# Fitting a minibinder to a GST C-terminal domain

The target surface in this study runs across a helical face, lined with aliphatic and aromatic side chains, to an exposed strand near the chain's end. It belongs to a GST C-terminal domain-containing protein from Gammaproteobacteria, and a 90-residue minibinder covers it. All structures and effects on binding here are computed estimates, with no experimental test behind them.

Target sequence: MQPKGHKALAIMEQALGQHDYLVGNELTLADISLYAYTHVADEGGFDLNLYPNIQAWCQRIQNYPAYRSMVV

Starting binder: PINLTAEELRREFGDDVEFVVERGAEGLLRIRRRLVPVPVEREFEIEADRLSIQAGRHRMFFPVALRREDVIELLRAHAEAAREFFGPNQ

Backbone model:
């Protein structure tokens, strides 16, 4: 039985090869929902170096106007 | 202000997701969601022009204005994502 996260990452990688965001070229709730899990996916044992489009997507979200994050 | 209760969310998601729904000042809607049996928690705060999501020690802020339907869609997409990354059912 394979980890579900690997399949999800592969599907995301393919989509992000065609658009800047998961559904198209605009940030949607799909991106927001998946980004919350994807940016810590390496803590679950997944090697994000295998997913360059996902890495670029994370950078786009981190640079999205008025996006912020903080450690609480 | 968004009108949404824990009972309405429980009907939308069933028994494998627990919700605590609170309201704060100025229309703030706070939703704490925990998956069962894998205890993956998230806290969502929805304000007029901002969504924040807390995951562990990180809180992320997105400049979006959500309607009631958007909150339900967000919670559904977020629960599906959690199951994809953490594998909650075997």
């Amino acid at each position: 039985m394979q980890p579900k996260g690997h399949k999800a990452l592969a599907i995301m990688e393919q989509a992000l090869g065609q658009h800047d965001y998961l559904v198209g070229n605009e940030l949607t709730l799909a991106d927001i929902s998946l980004y919350a899990y994807t940016h810590v996916a390496d803590e679950g044992g997944f090697d994000l170096n295998l997913y360059p489009n996902i890495q670029a997507w994370c950078q786009r979200i981190q640079n999205y106007p008025a996006y912020r994050s903080m450690v609480v | 202000p968004i009108n949404l209760t824990a009972e309405e969310l429980r009907r939308e998601f069933g028994d494998d997701v627990e919700f605590v729904v609170e309201r704060g000042a100025e229309g703030l809607l706070r939703i704490r969601r925990r998956l069962v049996p894998v205890p993956v928690e998230r806290e969502f705060e929805i304000e007029a022009d901002r969504l924040s999501i807390q995951a562990g020690r990180h809180r992320m802020f997105f400049p979006v204005a959500l309607r009631r339907e958007d909150v339900i869609e967000l919670l559904r997409a977020h629960a599906e994502a959690a199951r994809e990354f953490f594998g909650p059912n075997q």

The binder's fifth strand pairs with the target's backbone at Arg68 and Met70, while its second helix lies across target Leu29, Ser33 and Tyr37. Each mutant is compared with its parent, the best design so far, and replaces it only by ranking higher.

## 1. F62L and A81Y

Q: What happens with F62L in the fifth strand and A81Y in the second helix?

A: The mutant ranks lower. In the parent, Phe62 touches target Ile32 and Tyr67, and Ala81 sits against target Leu34 and Tyr37. The mutant cannot be placed reliably, so lost aromatic packing and crowding by tyrosine are only possibilities.

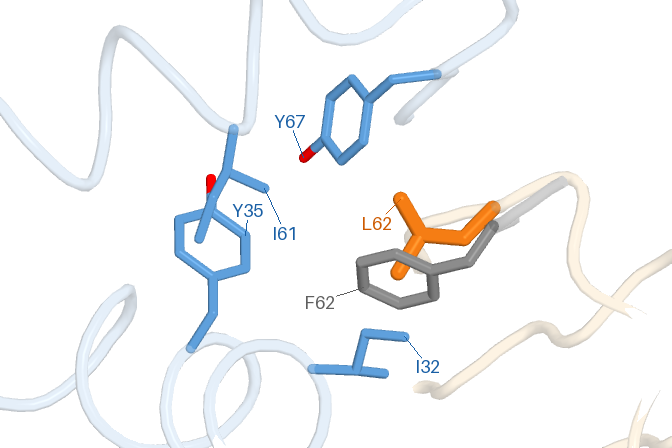
F62L, with the old side chain gray, the new one orange, and target Ile32, Tyr35 and Tyr67 blue. Here and below, any dashes link polar atoms that lie close in one sampled model; the description keeps to bonds found in a majority of the models.

## 2. E84L

Q: Does E84L, removing a charge from the second helix, matter?

A: The ranking holds about level, and the parent stays. Glu84 touches target Ala8 and makes a backbone hydrogen bond with Gly5, whereas leucine only grazes this patch.

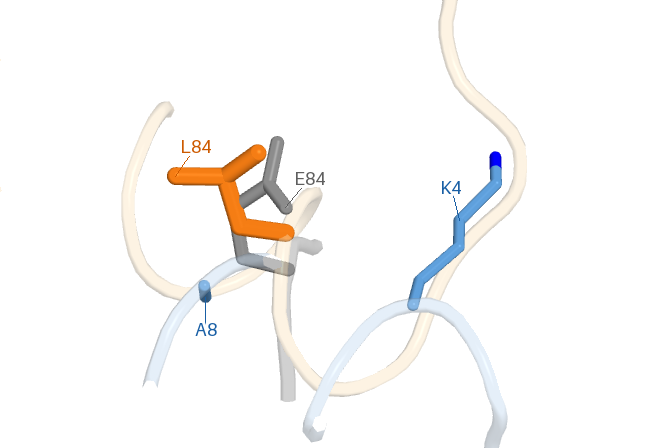
E84L beside target Lys4 and Ala8.

## 3. L74I and A82W

Q: How does that helix take L74I with A82W?

A: This pair ranks far lower. Leu74 normally meets target Leu29, and Ala82 lies against target Tyr37. No dependable complex emerges; tryptophan may be too bulky, but its effect is not isolated.

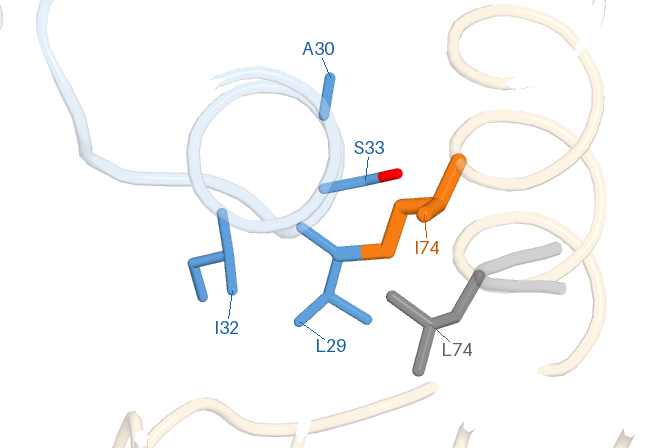
L74I near target Leu29, Ile32 and Ser33.

## 4. A77L and F86H

Q: What about A77L and F86H, on the same helix?

A: The mutant ranks higher, and both mutations carry forward. Ala77 only brushes target Ser33, but leucine reaches Leu29. His86 keeps phenylalanine's contact with target Tyr37 and adds a hydrogen bond, while binder Arg33 and His78 lose theirs to that tyrosine. Either mutation could account for the gain.

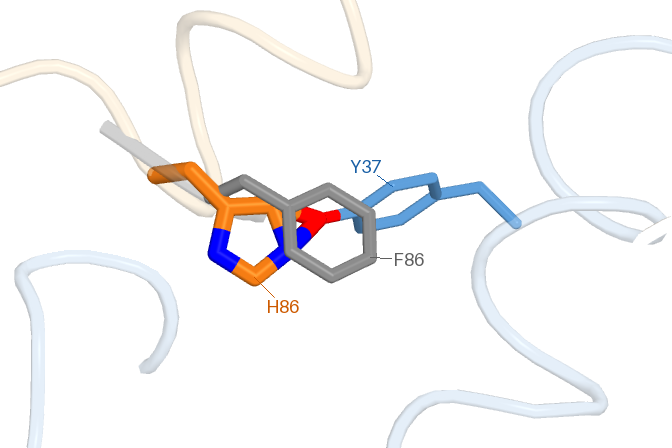
F86H beside target Tyr37.

## 5. H58E

Q: What does H58E do in the fifth strand?

A: It leaves the rank about unchanged and is not kept. Histidine's packing against target Val40 gives way to hydrogen bonds with His39 and Ser69, apparently an even trade.

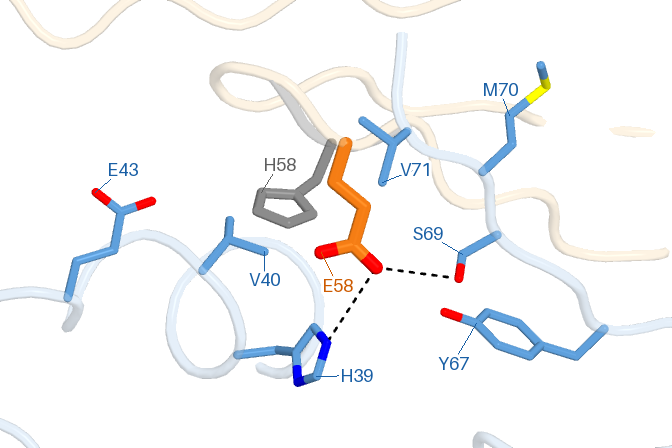
H58E among target His39, Val40 and Ser69.

## 6. H78D and E84A

Q: How do the helix mutations H78D and E84A fare?

A: Together they rank higher, giving a new parent. Where His78 rests on target Ser33, aspartate contacts Tyr37 and hydrogen-bonds to it, as binder His86 loses its own bond there. A carboxylate suits a tyrosine hydroxyl, though E84A may contribute despite only skimming the target before and after.

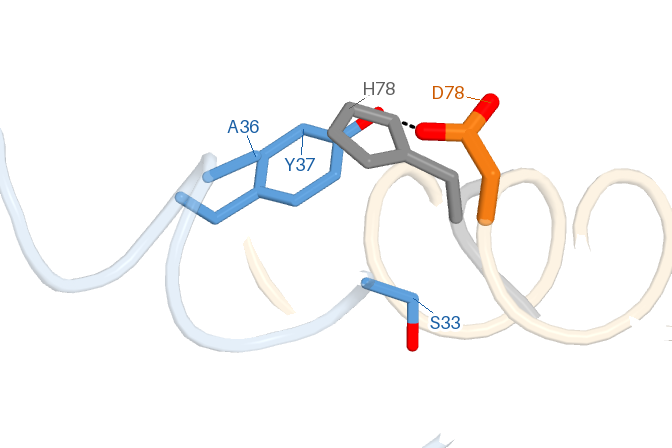
H78D with target Ser33, Ala36 and Tyr37.

## 7. H58E

Q: What does H58E do in this parent?

A: It ranks higher and is kept. Here His58 has only glancing contacts, while glutamate packs against target His39 and hydrogen-bonds to it. Binder Phe85 also trades target Ala8 for Ala41 and Phe46. Unlike in mutant 5, histidine has no firm Val40 contact to surrender, which may explain the difference.

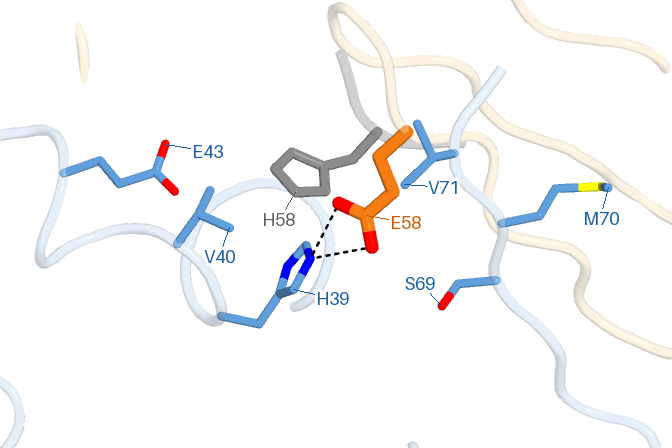
H58E near target His39, Val40 and Glu43.

## 8. R42E

Q: What follows from R42E, a charge reversal in the third strand?

A: The rank hardly moves, so Arg42 stays. Both side chains lie against target Tyr37, and glutamate adds a hydrogen bond. The sign of the charge seems unimportant here.

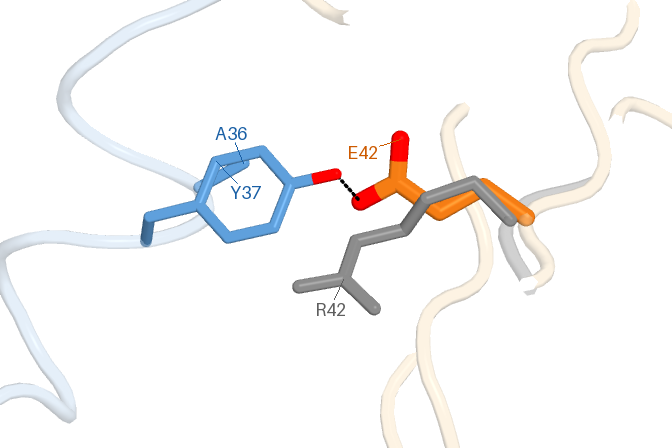
R42E beside target Ala36 and Tyr37.

## 9. R57N and E58D

Q: What if R57N and E58D shorten neighbors where a loop enters the fifth strand?

A: The result ranks lower. Asn57 retains the backbone bond to target Val72 but loses arginine's packing on Val71. Asp58 loses the hydrogen bond to target His39, plausibly for lack of reach. Either loss could matter.

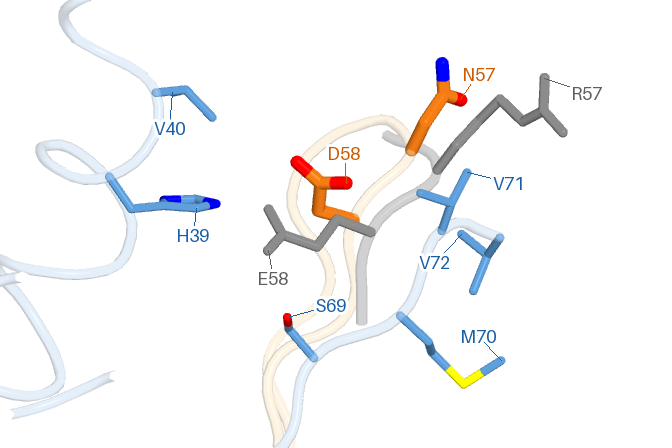
R57N and E58D near target His39, Val71 and Val72.

## 10. M60S and F61R

Q: How does the fifth strand respond to M60S with F61R?

A: The design ranks far lower. Met60 spans target Tyr35, Ala36, His39 and Tyr67, whereas serine reaches only Tyr67, albeit with a hydrogen bond. Arg61 preserves backbone pairing but gives up target Met70 and puts positive charge beside Arg68. Lost packing and repulsion may both contribute.

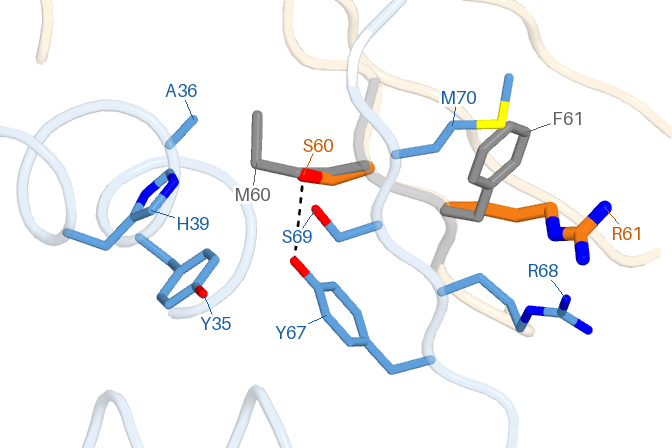
M60S and F61R with target Tyr35, His39, Tyr67, Arg68 and Met70.

## 11. R57K and D78T

Q: Where do R57K and D78T leave the design?

A: It ranks about the same, and neither is retained. Lysine keeps the backbone bond to target Val72 while losing Val71. Thr78 touches target Ser33 and Tyr37, and a hydrogen bond to Tyr37 involving backbone may stand in for aspartate's.

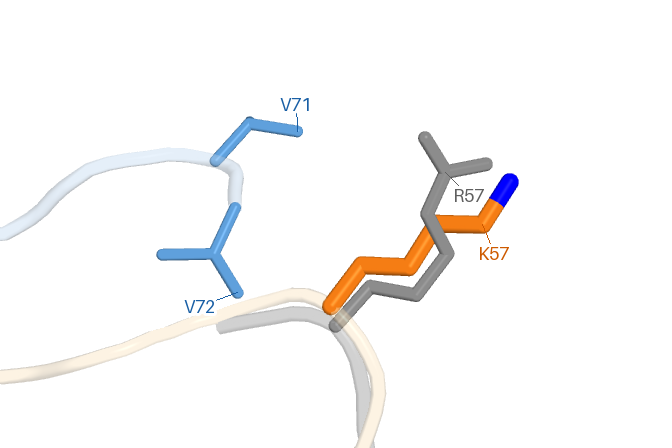
R57K beside target Val71 and Val72.

## 12. M60L and F62A

Q: What comes of M60L plus F62A?

A: This mutant ranks far lower. The parent's Met60 and Phe62 together cover the target patch around Ile32, Tyr35 and Tyr67. Stripping a ring and adding a branch might spoil that fit, but the modelled placement is too uncertain to tell.

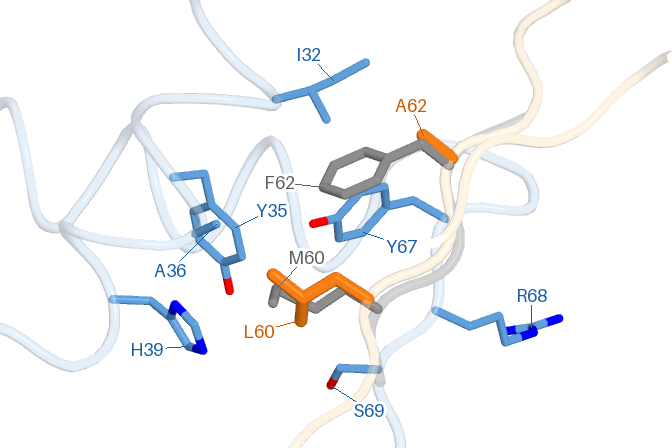
M60L and F62A near target Ile32, Tyr35, His39 and Tyr67.

## 13. F61L

Q: Does F61L alone make a difference?

A: It roughly ties with the parent, which stays. Leucine loses packing against target Arg68 but preserves the backbone bond to it and the contact with Met70, suggesting that the ring is optional.

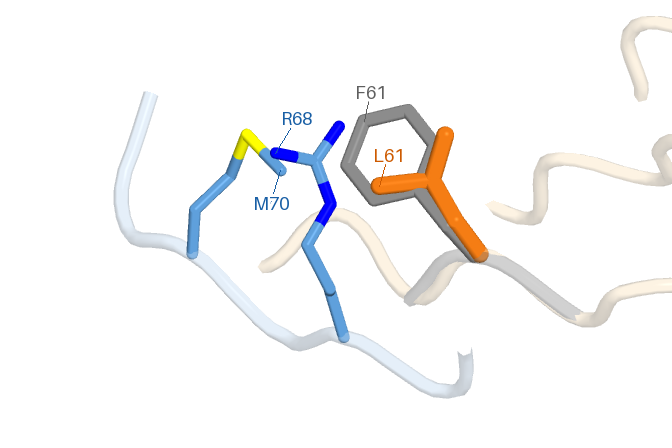
F61L beside target Arg68 and Met70.

## 14. E58N and F62R

Q: How do E58N and F62R work out in the same strand?

A: They rank far lower. Glu58 bonds to target His39 in the parent, and Phe62 meets target Ile32 and Tyr67. With no trustworthy arrangement for the mutant, a penalty for burying arginine's charge remains a guess.

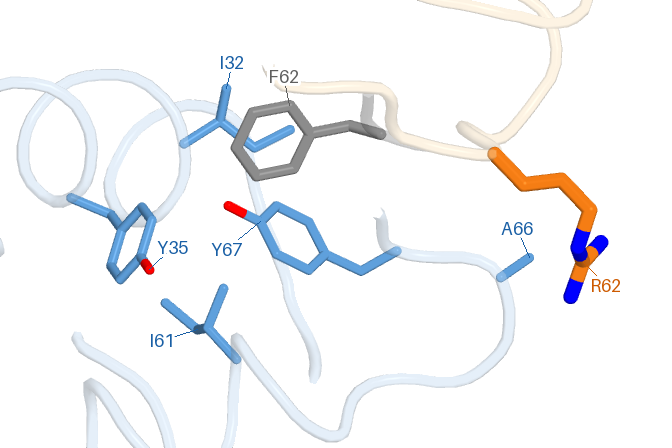
F62R, laid onto the earlier design's pose, near target Ile32, Tyr35 and Tyr67.

## 15. E47R

Q: What is the effect of E47R in the third strand?

A: The mutant ranks higher and becomes the parent. Neither side chain has a lasting contact with the target, so the contacts do not explain the gain.

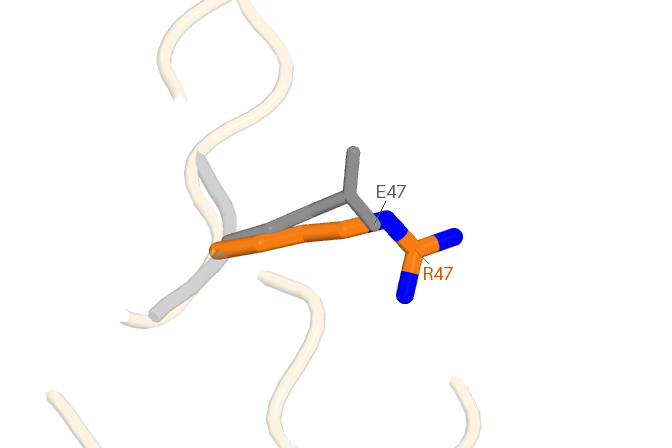
E47R, with no target residue close enough to draw.

## 16. P63Q

Q: What does P63Q do to the loop after the fifth strand?

A: It ranks far lower. Proline nestles against target Tyr64 and Ala66; glutamine keeps Ala66 and adds a backbone bond there, but loses Tyr64. Binder Met60 and Val64 also lose target His39 and Ile32, respectively. Proline's rigidity may hold this stretch in place.

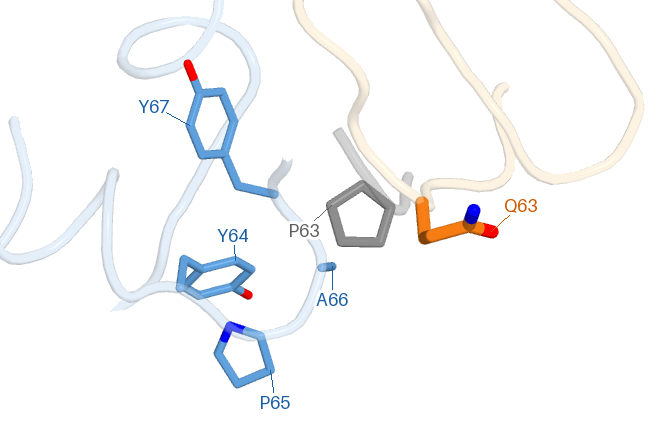
P63Q near target Tyr64, Pro65 and Ala66.

## 17. V40I

Q: Does V40I, adding a carbon in the third strand, register?

A: The ranking is essentially steady, and Val40 remains. Both side chains merely skim target Tyr37.

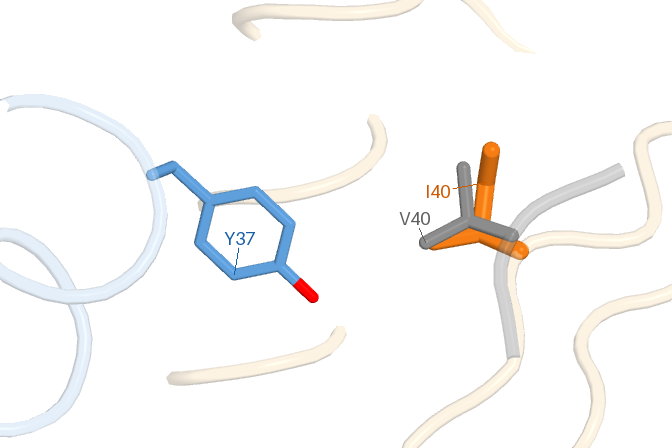
V40I near target Tyr37.

## 18. R42V

Q: How does R42V fare on that strand?

A: It ranks far lower. Arginine lies against target Tyr37, which valine scarcely reaches. Since glutamate keeps both the contact and the rank, length probably matters, though polarity may too.

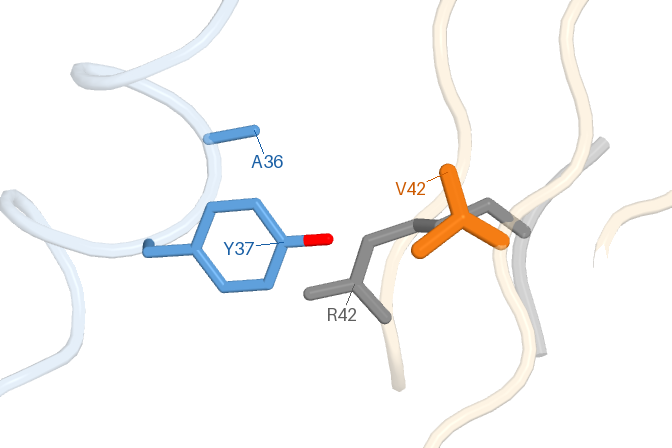
R42V beside target Ala36 and Tyr37.

## What this target wants

The best design is mutant 15, which ranks far higher than the start and has a confidently predicted interface. It carries E47R, H58E, A77L, H78D, E84A and F86H.

Final binder: PINLTAEELRREFGDDVEFVVERGAEGLLRIRRRLVPVPVEREFEIRADRLSIQAGRERMFFPVALRREDVIELLRLDAEAARAFHGPNQ

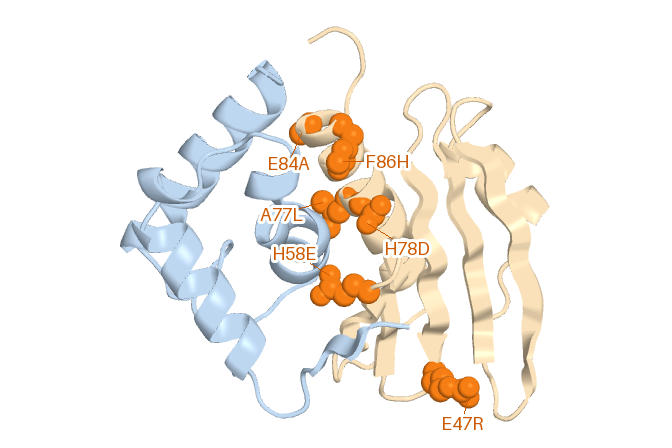
The whole final complex, with the target pale blue, the binder pale orange and side chains that differ from the start as orange spheres.

The predictions favor a binder strand paired with the target's exposed strand, with Met60, Phe62 and Pro63 covering the hydrophobic patch around target Ile32, Tyr64 and Tyr67. Of these, only proline is tested alone. Binder position 61 accepts phenylalanine or leucine, and glutamate at 58 reaches target His39, with a benefit that depends on the parent.

Around target Tyr37, the favored binder has a long polar side chain at 42, a hydrogen-bonding residue at 78, alanines at 81 and 82, and histidine at 86, while leucines at 74 and 77 cover target Leu29. These helix preferences all come from paired mutations. Binder Arg47 is favored without an evident contact.

The predictions argue against valine at 42 and glutamine at 63 and, with less certainty about the individual culprits, against shortening 58, shrinking 60 or 62, putting arginine at 61 or 62, and placing large aromatics at 81 or 82.